Designing a minibinder against Loessnervirus Gp25

A leucine at the end of a helix, just ahead of a pair of prolines, marks one edge of this site on Gp25, a Loessnervirus protein. The target sequence used here may be a single domain of it. All structures and binding outcomes below are computed, with none measured.

Target sequence: MQLNELSAAVEKAASNSASQKVFVDQLTEKFNAGVKTIRVFVEEMNTWSEVELEPFWNLQNDKWIKLSQYQGSLQGIQTSLQTALDQAIEGLTNPPAAKPAPVEDVK

Starting binder, 68 residues: SPELMAGFRRFSRELNKAADENDRRAVKRAARDFRRVVRASRDRARREGYSEEVVATLERMMDLLDQL

That leucine is the target's Leu92, and the binder's Tyr50 rests on it and hydrogen bonds to its backbone. The binder's second helix lies along the target helix leading up to it, while its N-terminal loop and first helix add scattered contacts.

The first design has asparagine in place of the binder's Met5 and valine in place of Phe11. Modelled with the target, it seems a stronger binder. Met5 lay against the target's Ile89 and Phe11 grazed Leu6 and Leu81, whereas neither replacement holds a steady contact. The pose shifts, bringing the binder's Leu65 onto Leu81 and releasing its Ser1, Leu4 and Val27. The gain may come from this reseating, but neither edit can be singled out. Both carry forward as the current lead.

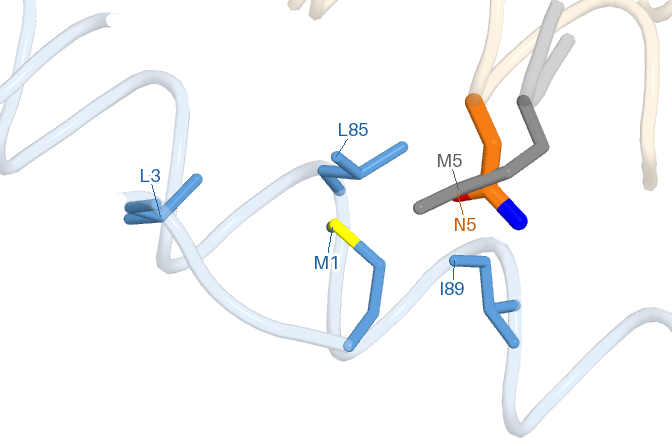
Asparagine in place of Met5 near the target's Leu85 and Ile89, with the old side chain gray, the new one orange and target residues blue. Only one of the repeated predictions is pictured each time, with dashes for its possible hydrogen bonds; the text counts only contacts that most of the models share.

Taken on its own, arginine in place of the binder's Asn5 is predicted to favor binding, and it joins the current lead. The pose moves again, but neither side chain touches the target steadily, so the contacts leave the gain unexplained.

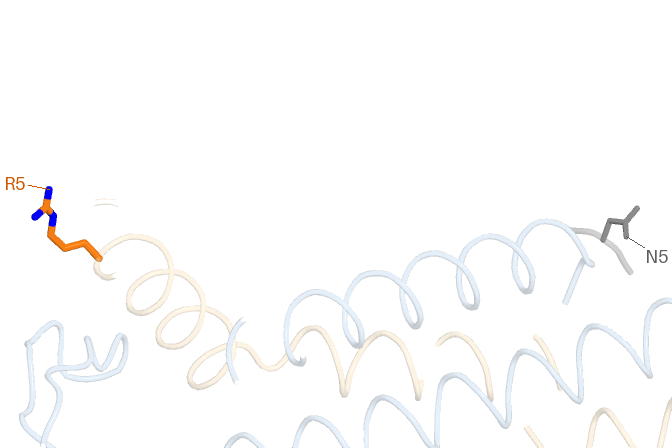
Arginine in place of Asn5, with the old binder laid onto the new pose and no target residue close enough to draw.

Adding tyrosine in place of the binder's Ala30 leaves the predicted grip about the same. In the first helix, alanine only brushed the target's Glu5, while the ring reaches both Glu5 and Leu6 as the pose shifts. Extra contact brings no clear benefit here, and the edit is not kept.

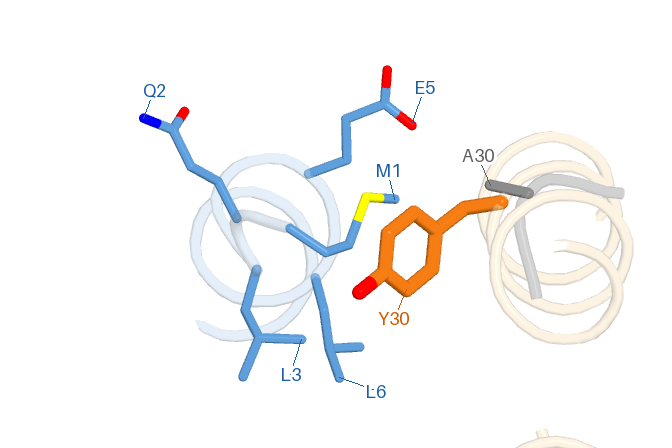
Tyrosine in place of Ala30, beside the target's Gln2, Glu5 and Leu6.

A design with isoleucine in place of the binder's Arg10 and tyrosine in place of Met61 is predicted to bind far more weakly. No reliable pose emerges. Arg10 had no steady partner, but Met61 nestled among the target's Leu81, Ala84 and Leu85. A rigid ring may fit poorly where flexible methionine sat, though the loop edit could also be responsible.

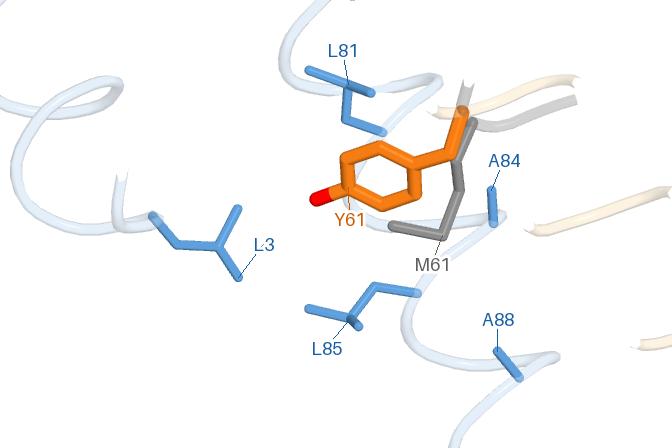
Tyrosine in place of Met61, among the target's Leu81, Ala84, Leu85 and Ala88.

By itself, tyrosine in place of the binder's Val11 appears to disfavor binding in the model. In the current lead, this loop valine has settled against the target's Phe23. Tyrosine instead lies on Gln78 and Leu81 and hydrogen bonds to Gln78, in a different pose. The new bond apparently cannot make up for the arrangement that valine allows.

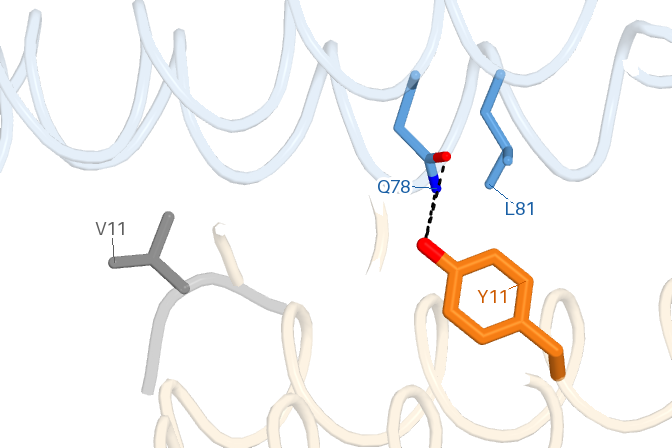
Tyrosine in place of Val11 by the target's Gln78 and Leu81, with the old binder laid onto the new pose.

Introducing methionine in place of the binder's Arg24 and serine in place of Glu48 loosens the computed grip. The pose shifts, yet position 24 still leans on the target's Tyr70 and position 48 still skims Pro96. Both edits remove a charge, but these similar contacts do not explain the loss.

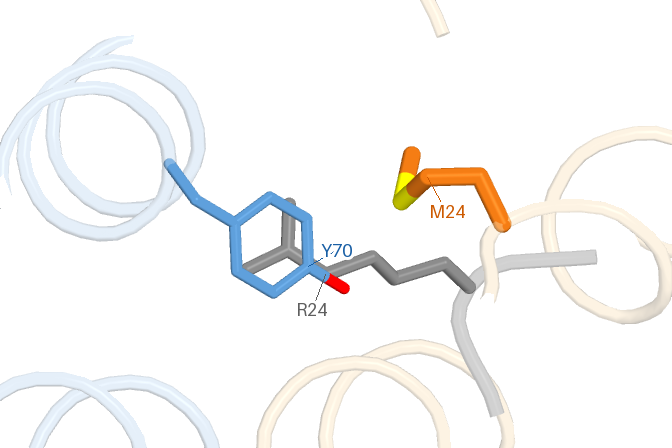
Methionine in place of Arg24 by the target's Tyr70, with the old binder laid onto the new pose.

The design with arginine in place of the binder's Leu15 is, as modelled, seemingly no different as a binder. Leucine sat against the target's Phe56, whereas arginine forms a salt bridge with Glu44 in a shifted pose. The ion pair may roughly repay the lost hydrophobic contact. The current lead stands.

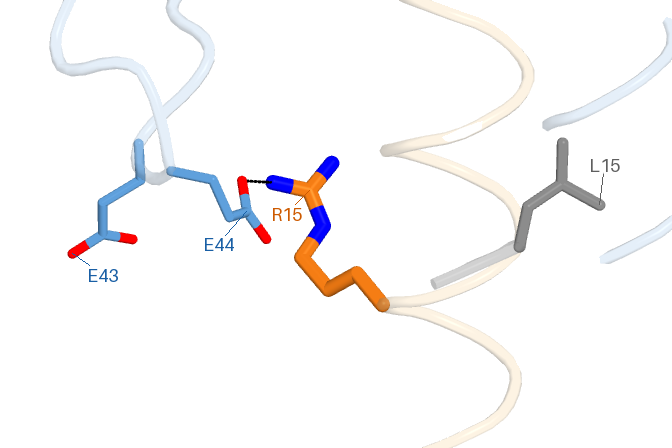
Arginine in place of Leu15 by the target's Glu43 and Glu44, with the old binder laid onto the new pose.

Taken together, asparagine in place of the binder's Val27 and methionine in place of Leu64 are predicted to disfavor binding strongly. Valine lightly touched the target's Ala9, Tyr70 and Leu74, and asparagine hydrogen bonds to Tyr70. Methionine keeps leucine's partners, Ser80 and Leu81. As the pose shifts, the binder's Arg60 gains a hydrogen bond to Gln87 and its Asp23 leaves Lys12. Placing an amide by a largely nonpolar patch may be costly, but neither edit is tested alone.

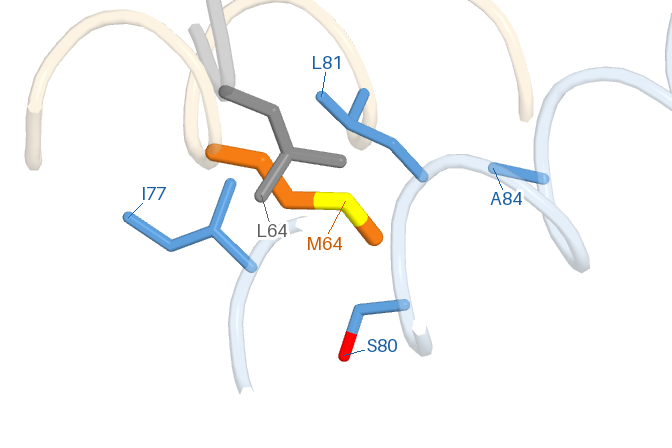
Methionine in place of Leu64, among the target's Ile77, Ser80, Leu81 and Ala84.

Grafting phenylalanine in place of Val11 and arginine in place of Lys17 onto the current lead weakens its predicted hold. Position 11 gives up the target's Phe23 for glancing contact with Leu6 and Leu81, and the binder adopts a different pose. Position 17 has no steady partner before or after, so suspicion falls on the ring.

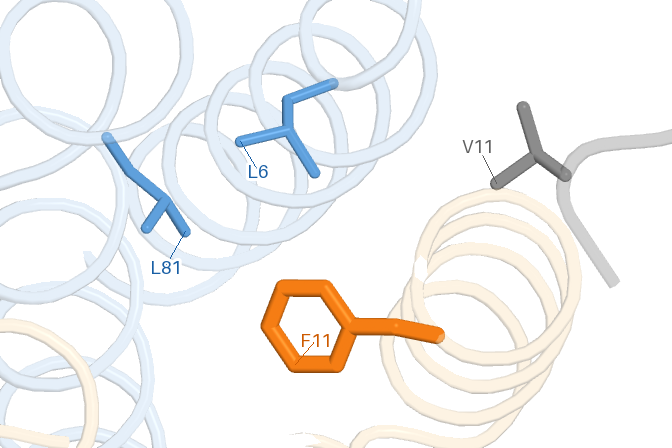
Phenylalanine in place of Val11, from the paired edit, by the target's Leu6 and Leu81, with the old binder laid onto the new pose.

With only phenylalanine in place of the binder's Val11, the modelled design again seems a weaker binder. The ring leaves the target's Phe23 for Leu81 in a different pose, so the edit at position 17 is not needed for a loss. Both aromatics tried here change the docking, which suggests that this loop position needs a compact side chain.

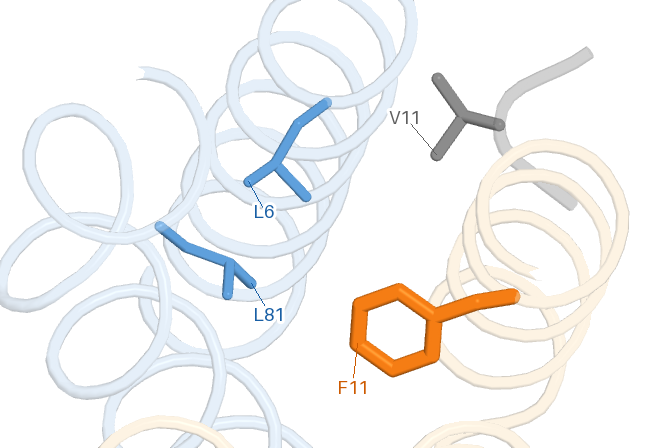
Phenylalanine in place of Val11 alone, by the target's Leu6 and Leu81, with the old binder laid onto the new pose.

On its own, arginine in place of the binder's Tyr50 is expected to disfavor binding. It preserves both the contact with the target's Leu92 and the backbone hydrogen bond, but loses Pro95 and Pro96. The binder's Phe8 picks up Val51 as the pose shifts. Aromatic rings stack well on prolines, and that is probably what arginine fails to replace.

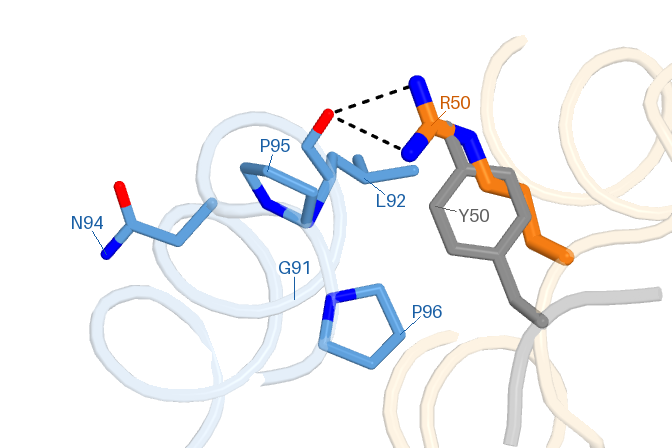
Arginine in place of Tyr50, beside the target's Leu92, Pro95 and Pro96.

Putting threonine in place of the binder's Ser12 and aspartate in place of Tyr50 sharply loosens the predicted grip. The model finds no dependable pose. Ser12 had touched the target's Phe41 and hydrogen bonded to its backbone, and branching might disturb that fit. Short, charged aspartate is also an unlikely substitute for a ring against prolines. The two effects cannot be separated.

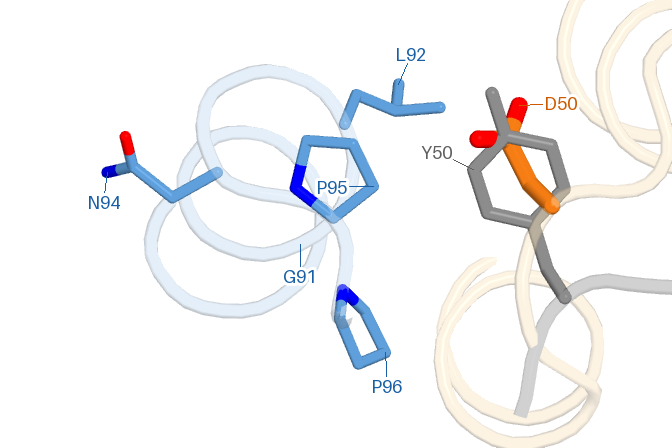
Aspartate in place of Tyr50, beside the target's Leu92, Pro95 and Pro96.

The design with histidine in place of the binder's Arg9 models as a seemingly weaker binder. In the loop, arginine grazed the target's Trp48, and histidine grazes Leu59 after a shift in pose. Such faint contacts offer no clear reason.

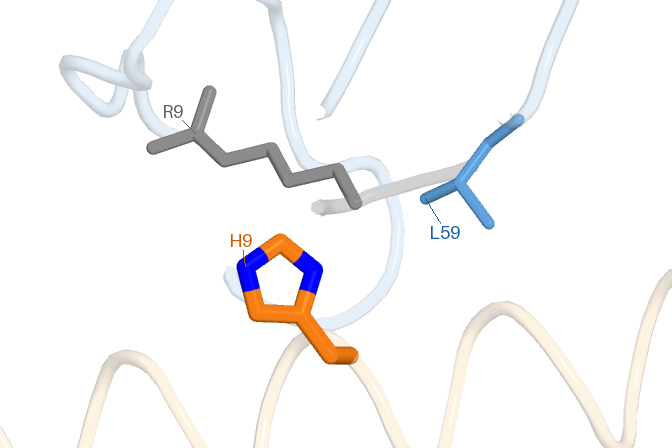
Histidine in place of Arg9 by the target's Leu59, with the old binder laid onto the new pose.

As a pair, tyrosine in place of the binder's Arg24 and isoleucine in place of Ala31 heavily disfavor computed binding. The pose is different, with position 24 moving from the target's Tyr70 to Lys66, and position 31 has no steady contact either way. Both designs that replace Arg24 lose ground, hinting that it matters, although each carries a second edit.

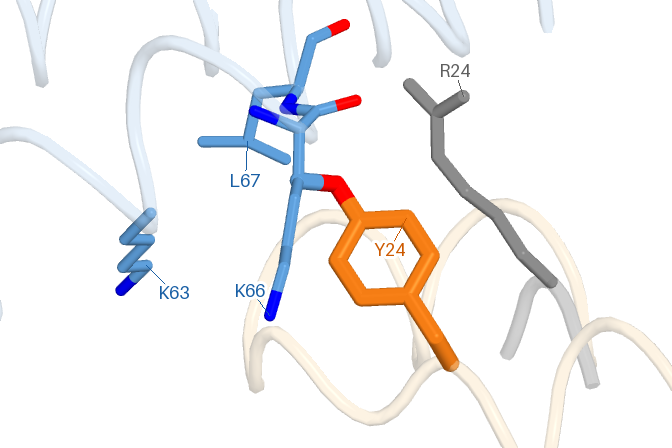
Tyrosine in place of Arg24 near the target's Lys63, Lys66 and Leu67, with the old binder laid onto the new pose.

Giving the current lead serine in place of Glu14, methionine in place of Ala45 and tyrosine in place of Leu58 greatly weakens its predicted grip. Position 14 trades light contact with the target's Gln20 and Lys63 for a brush with Glu44. Methionine presses on Leu92, which alanine hardly reached, and tyrosine stays on Ala88. The binder's Phe8 and Asn16 gain contacts, but its Tyr50 loses the hydrogen bond to Leu92 and its Val54 loses that residue too. The added bulk may pry this end of the interface apart.

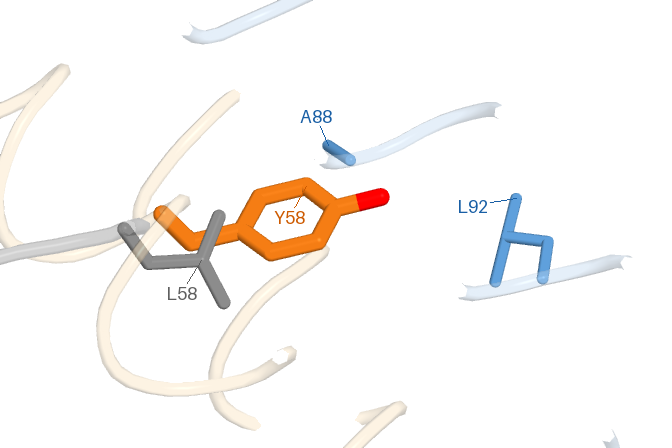
Tyrosine in place of Leu58, beside the target's Ala88 and Leu92.

A design with phenylalanine in place of the binder's Arg13, arginine in place of Leu15 and tyrosine in place of Ala30 is predicted to bind more strongly. Arg13 only skimmed the target's Glu43, whereas phenylalanine lies on Val42 and its backbone hydrogen bonds to Glu44. Arg15 exchanges Phe56 for a salt bridge with Glu43. Tyr30 covers Glu5 and Leu6 and hydrogen bonds to the backbone of Gln2. In the shifted pose, the binder's Arg10 and Ser12 also engage the two glutamates at 43 and 44. Arg15 and Tyr30 were each about neutral alone, so the gain may come from Phe13 or from the combination. All three are kept.

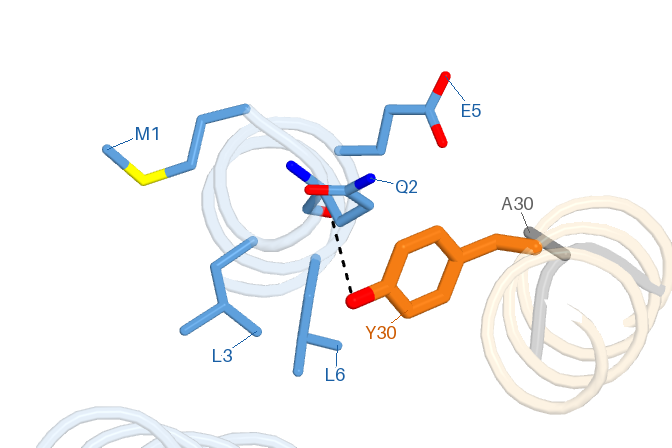
Tyrosine in place of Ala30, from the triple edit, beside the target's Gln2, Glu5 and Leu6.

This is the best design overall, with a confidently modelled interface and far better predicted binding than the start. It carries Arg5, Val11, Phe13, Arg15 and Tyr30.

Final sequence: SPELRAGFRRVSFERNKAADENDRRAVKRYARDFRRVVRASRDRARREGYSEEVVATLERMMDLLDQL

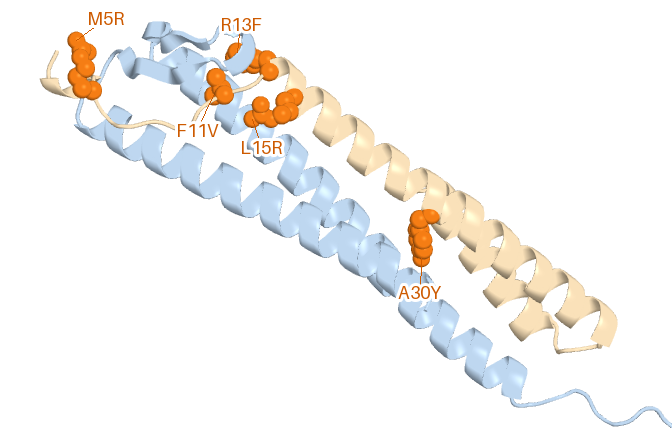
The whole final complex, with the target pale blue, the binder pale orange and side chains that differ from the start as orange spheres.

The predictions favor a binder that holds two main surfaces. Along the target helix from Ile77 to Leu92, the favored design uses mostly aliphatic side chains: Val54, Thr57, Leu58, Met61, Leu64, Leu65 and Leu68. Its Tyr50 caps that run with a ring against the target's prolines and a hydrogen bond to Leu92.

At the target strand from Ile38 to Val42, the predictions favor a compact residue at binder position 11, where valine pairs backbone to backbone with the target's Phe41 and Glu43. On either side, the binder's Phe8 covers Leu27, Ile38 and Val40, and its Phe13 covers Val42. Polar partners suit the neighboring glutamates, with the binder's Ser12 at Glu44 and Arg15 at Glu43. The binder's Arg9, Asp23, Arg24 and Tyr30 add contacts with the target's Phe23, Lys12, Tyr70 and Leu6, respectively.

The predictions discourage aromatics at binder position 11, charged replacements for Tyr50 and histidine at position 9. Rings at 58 or 61 and replacements for Arg24 also warrant caution, though they appear only alongside other edits.